The binder covers a patch of bacterial guanylate kinase where two strands and the turn between them lie among loops and helices bearing several arginines and lysines.

The target sequence is: MHCGADERAGPEYRIDMEKIGFNRKNIIFVVSGPSGVGKTVICKRVLSIVDGLEFSVSTTSRSPREGEIEGIDYYFVSNKKFNEMIDDNMFIEYAVVHGKMYGTTRKEIERVIGGKKDALLDIDTQGAEQIKNVYPSAVLIFIVPPDFETLKERILKREGTINADIKRRLEKAREEIAKAKNYEYIVVNKELEDAVISLKGIIRAERCSTKHLL

The starting design, a helical minibinder of 94 residues, is: SDEDLTPNEATDRLEEIAERYDEDGSVSEEDREFILRQINRIDYDDENEKNYHKALMYYLIGDEEKSREFYERIDKDSVYGKSFQSLYFPELAQ

Backbone model:
Amino acid sequence: MHCGADERAGPEYRIDMEKIGFNRKNIIFVVSGPSGVGKTVICKRVLSIVDGLEFSVSTTSRSPREGEIEGIDYYFVSNKKFNEMIDDNMFIEYAVVHGKMYGTTRKEIERVIGGKKDALLDIDTQGAEQIKNVYPSAVLIFIVPPDFETLKERILKREGTINADIKRRLEKAREEIAKAKNYEYIVVNKELEDAVISLKGIIRAERCSTKHLL
Amino acid sequence: SDEDLTPNEATDRLEEIAERYDEDGSVSEEDREFILRQINRIDYDDENEKNYHKALMYYLIGDEEKSREFYERIDKDSVYGKSFQSLYFPELAQ
């Protein structure tokens, strides 16, 4: 126990599993969730406070948005180049999302895992399914908006549908619930700090799980 | 004016509209007008990509019948068919 120690450095209660005779696989953490849920901010915060966790940089056929940096936010390629990469079997997962292509290359996964780090992937549900098929021990985490449960209850309790948009929102909410039930964890992003704590907690718990032992 | 947009530029804007729809379930009047102007203008080299984007545009403006019509033209085994079904018609799985 550290006596009067710097809390930033903290006691190392993390057990180096190799030193006590346990070897584990690197863990792939997959985070999915609807657009605008705050997924990117949560992931960046967790990456800044969790050691041995590395972000997997996706490849996309969409143009960079303001402030996005090649090789950090995404690898930006043309639609033609993306299709060539598909034909060359360069992706471990890929999907079309809102009309643009997104994928994770085999090389990118190898880069992250090869560094003895756990991987954090920010990908959609189609990609998550593909990852789980290749890596059955991948940990799937779904982030939902702060009013997801409230919105569902309000829509389901309404006695009449006012217009077609409300019907579509209700159907969409049901479909998002259906997607989340194939995930191992649900994190509600109501307050950013609580969502960060939840995701960090999941990562720490999974690192203790015997299901990842070699 | 959006008549000068390349297919890639128009598709980028369509993606932004779809993303906002995913967030709050609505399409603004400006976005609806943009979609209506593009529906018969934009062309894509790949037939599955073309049908995907037409299905998406009709879906966003609330014309589910037309959306399904174009979805049915997409090769179901293609990434376009699988991705559209997964995101917009998941009840049609299998």

All structures and outcomes here are computed, with each verdict resting on a predicted interface rather than an assay. Each variant is built on and compared with the best design so far, the parent sequence.

The D12Y variant is predicted to leave the binder less able to bind. On binder helix 1, D12 forms a salt bridge with target K100 and a hydrogen bond with target S63. Tyrosine lacks the charge and finds no lasting partner, and binder N8 and T11 also let go of K100, so the aspartate probably helps position that lysine.

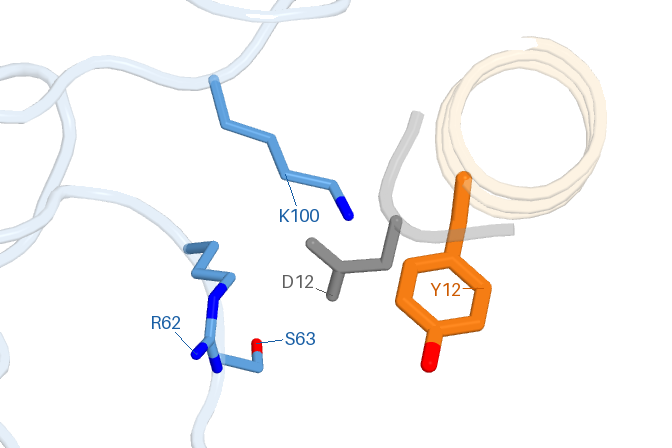
D12Y near target R62, S63 and K100, with the old side chain gray, the new one orange and target residues blue. The close-ups each come from a single predicted structure, whose polar contacts are dashed; the discussion ignores those that don't recur across predictions.

Given D12W/E23S/D24S, the model expects greatly diminished binding. Helix 1 gives up three acids: D12 at target K100, E23 against target G36, and D24 at the fringe of target R169. The variant cannot be placed reliably. Lost charge complementarity is plausible, but no single replacement can be blamed.

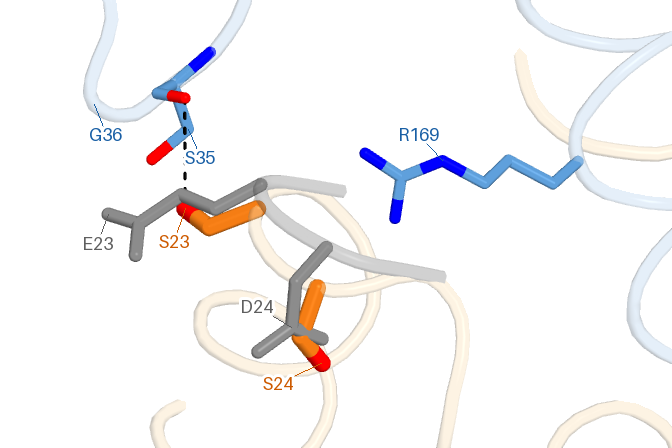
E23S and D24S beside target S35, G36 and R169.

There is reason to expect that A18G makes binding stronger. The helix 1 alanine rests against target H98, whereas glycine offers that histidine a backbone hydrogen bond, and binder D22 now bonds to it too. Glycine usually costs helix stability, but removing the methyl seems to let H98 settle closer. A18G is carried forward.

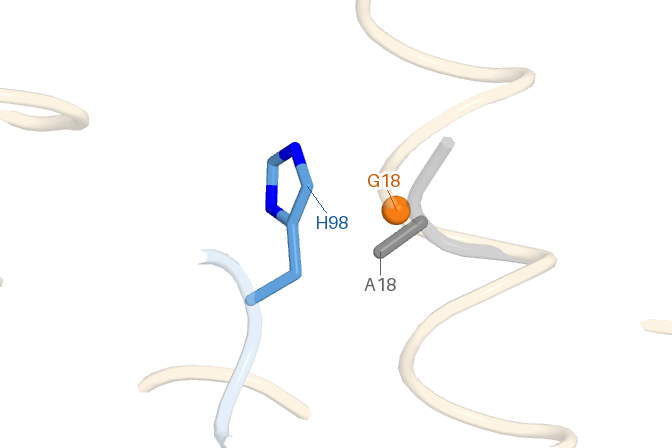
A18G beside target H98.

The E15Q variant is predicted to bind about as well as the parent sequence. On helix 1, the salt bridge to target R65 becomes a hydrogen bond, the bond to target Y102 survives, and the amide adds one to the backbone of target V97. These may offset the lost charge. E15 stays.

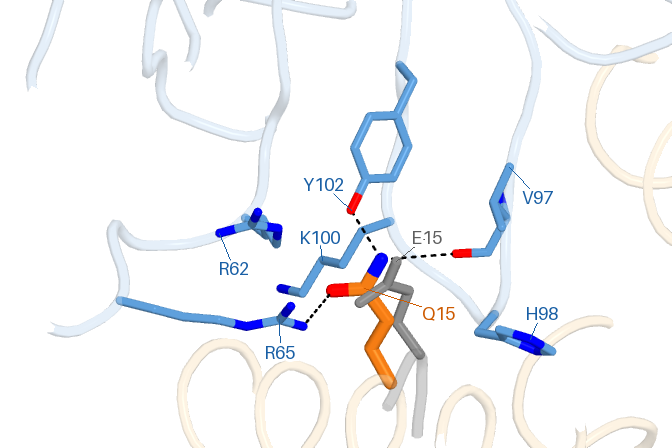
E15Q among target R65, V97, H98, K100 and Y102.

The binder carrying V79S falls far short of the parent sequence in modelled binding. V79, on helix 5, lies against the target strand at Y94, A95 and V96, and with serine the model finds no dependable arrangement. A small hydroxyl side chain is presumably poor cover for this largely nonpolar patch.

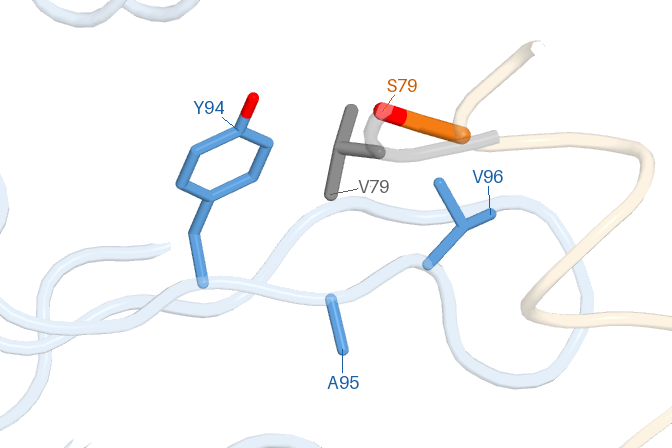
V79S opposite target Y94, A95 and V96.

Predicted engagement by the D22T/E23Y/S83Y variant wanes sharply. In the parent sequence, D22 holds target H98 and K172, E23 meets target G36, and S83 on helix 5 hydrogen-bonds to target Q126 and the V96 backbone. The variant's placement is uncertain. Tyrosine may be too large for the serine's niche, though the three effects cannot be separated.

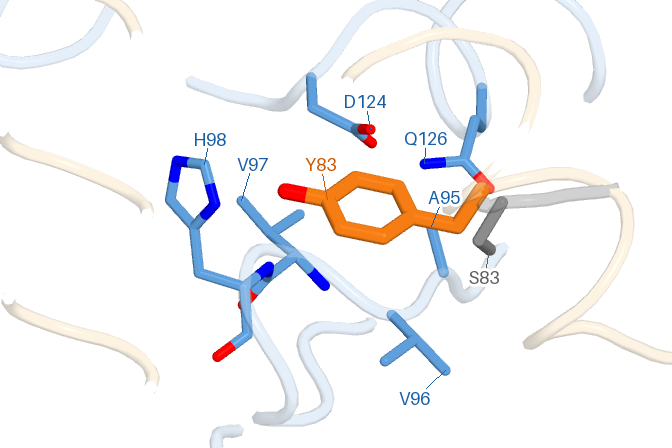
S83Y laid onto the earlier design's pose, near target V96, V97, H98 and Q126.

The K82H variant is expected to leave the binder less able to bind. Lysine and histidine alike only graze target Q126 from helix 5. Elsewhere, binder T11 and H53 lose hydrogen bonds to target K100 and G99 respectively, but the local contacts do not explain the decline.

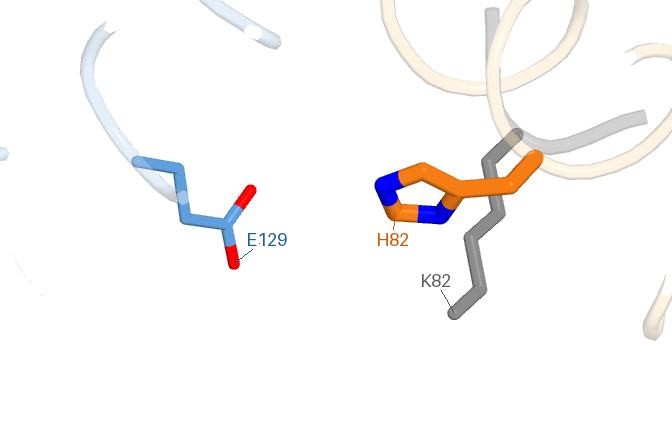
K82H with target E129.

Given E23D, the model expects diminished binding. Glutamate reaches from helix 1 to target G36, while the shorter aspartate only skims that loop and target K172. Binder H53 also loses its bond to the target G99 backbone. Whether either loss matters, or the repositioned charge is itself unwelcome, is unclear.

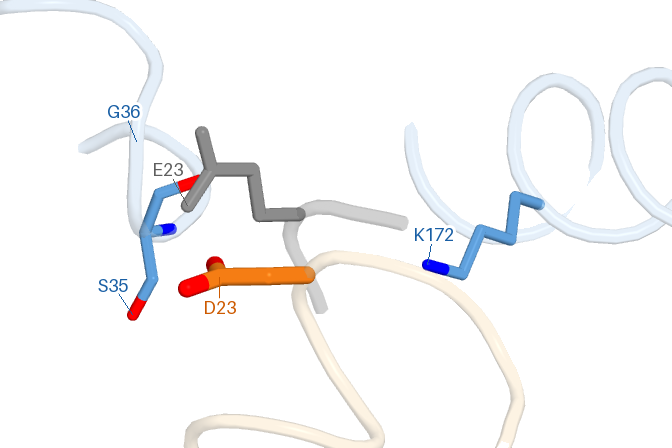
E23D near target S35, G36 and K172.

There is reason to expect that E19F strengthens binding. This helix 1 position trades a salt bridge with target R65 for packing against target S35, V97 and H98. An exposed ion pair competes with water, and a ring that covers surface between the loop and the strand is probably worth more. E19F joins A18G in the parent sequence.

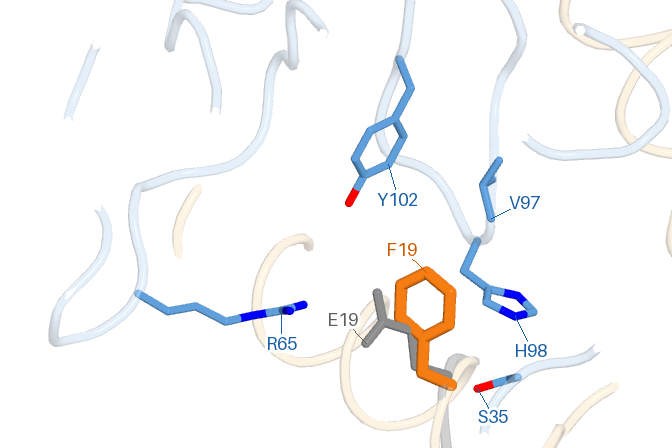
E19F among target S35, R65, V97, H98 and Y102.

The S86H variant is predicted to bind about as well as the parent sequence. Serine on helix 5 touches target Q126. Histidine keeps that contact and adds packing and hydrogen bonds with target T125 and K179. These polar contacts may only repay the cost of shedding water, and S86 is retained.

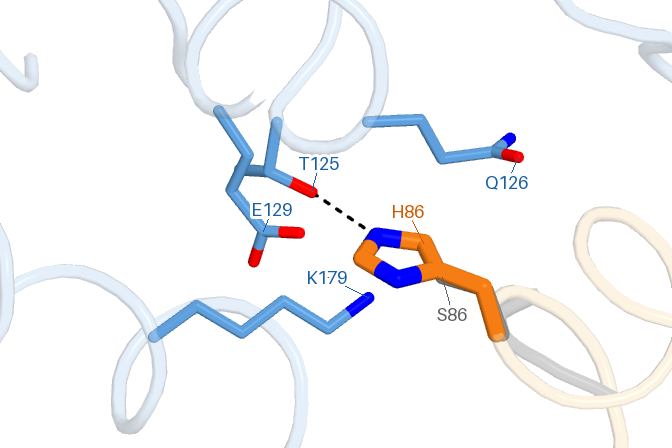
S86H near target T125, Q126, E129 and K179.

The binder carrying S1G/L56F/Y80W outperforms the parent sequence in computed binding. Position 1 has no stable partner either way. F56 on helix 3 meets target H98 as leucine does, and W80 on helix 5 keeps target V96 while extending to M101. Broader aromatic packing may explain the gain, which comes despite losing the bond from binder H53 to target G99. No replacement is tested alone, and all three are carried forward.

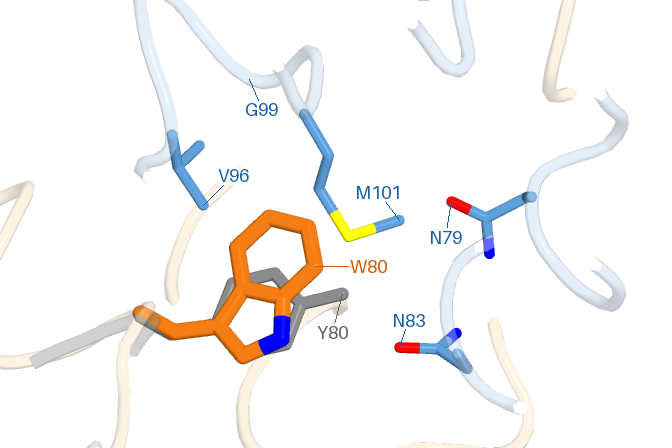
Y80W near target N79, N83, V96, G99 and M101.

Predicted engagement by the E23A variant persists essentially unchanged. In this parent sequence E23 touches target S35 and hydrogen-bonds to the G36 backbone, and alanine gives up both. Those contacts look dispensable, so the earlier aspartate may have suffered from a misplaced charge, although its background differs. E23 stays.

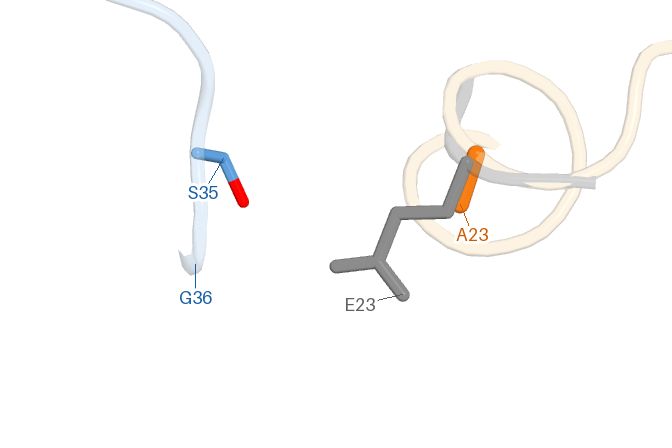
E23A beside target S35 and G36.

The H53M variant is expected to leave the binder just as able to bind. Histidine on helix 3 leans on target G99, which methionine hardly reaches. That contact appears to contribute little, and the replacement is not kept.

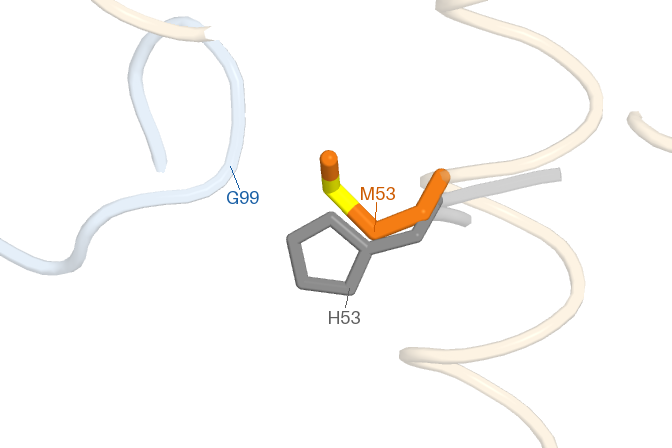
H53M beside target G99.

Given D12S/D22Y/V79I, the model expects diminished binding. Isoleucine preserves the valine's contacts with target Y94, A95 and V96. Helix 1, however, loses its salt bridges to target K100 and K172, the bonds from D12 to target S63, and those from G18 and D22 to target H98. The missing aspartates are the likelier cause, in keeping with D12Y, but isoleucine is not cleared.

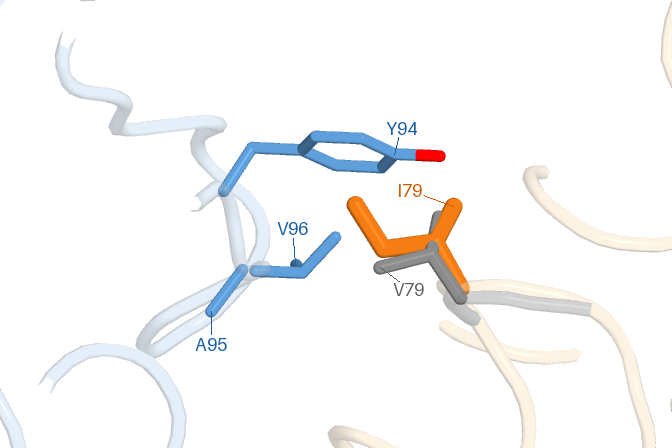
V79I opposite target Y94, A95 and V96.

There is reason to expect that T11S/E15S/W80Y makes binding neither stronger nor weaker. S11 loses the threonine's bond to target K100. S15 touches only target H98, giving up salt bridges with target R62 and R65 and a bond to Y102. Y80 keeps target V96 but not M101. Unless the replacements compensate for one another, neither the E15 network nor the tryptophan's extra reach is essential. The parent sequence stands.

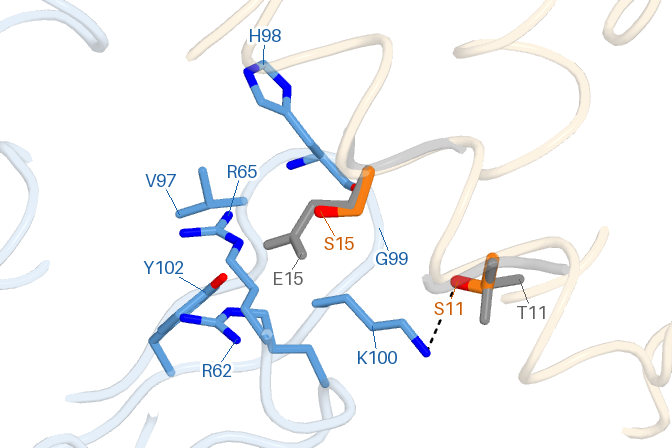
E15S and T11S among target R62, R65, H98, K100 and Y102.

The E16G variant is predicted to bind about as well as the parent sequence. Glycine removes a salt bridge from helix 1 to target R65 and supplies nothing in its place, again suggesting that pairing with this arginine is worth little. It is not adopted.

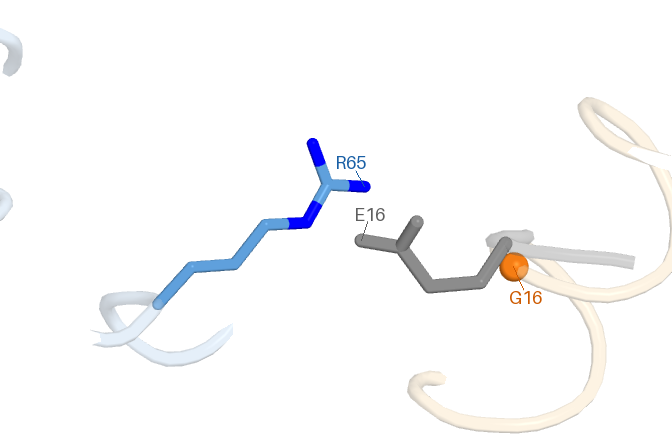
E16G with target R65.

The best design overall is S1G/A18G/E19F/L56F/Y80W, predicted to bind far better than the starting design and with a confidently modelled interface.

Its sequence is: GDEDLTPNEATDRLEEIGFRYDEDGSVSEEDREFILRQINRIDYDDENEKNYHKAFMYYLIGDEEKSREFYERIDKDSVWGKSFQSLYFPELAQ

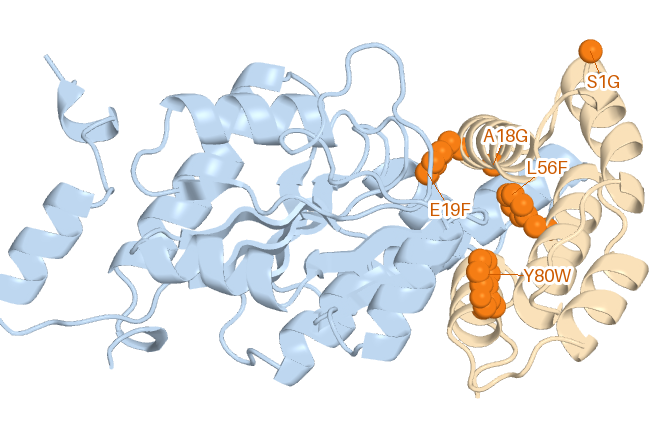
The final complex, with the target pale blue, the binder pale orange and side chains that differ from the start as orange spheres.

The predictions favor a binder that closely surrounds the target's strand and turn from Y94 to M101, especially V96 and H98. On helix 1, that means glycine at 18 to make room for the histidine and phenylalanine at 19 to pack beside it. Helix 5 needs a nonpolar side chain such as valine at 79. Aromatics suit binder positions 56 and 80, though their separate contributions are unresolved. Aspartate is favored at 12, facing target K100 and S63. Binder D22, facing target H98 and K172, and the small, hydrogen-bonding S83 also look worth keeping, on the evidence of combined replacements only.

The predictions argue against serine at binder position 79, bulky aromatics at 12, aspartate at 23, histidine at 82, and stripping several acids from helix 1 together. They are largely indifferent to salt bridges with target R65 and to extra polar contacts from binder position 86, so close fit around the target's central strand and turn appears to deserve priority.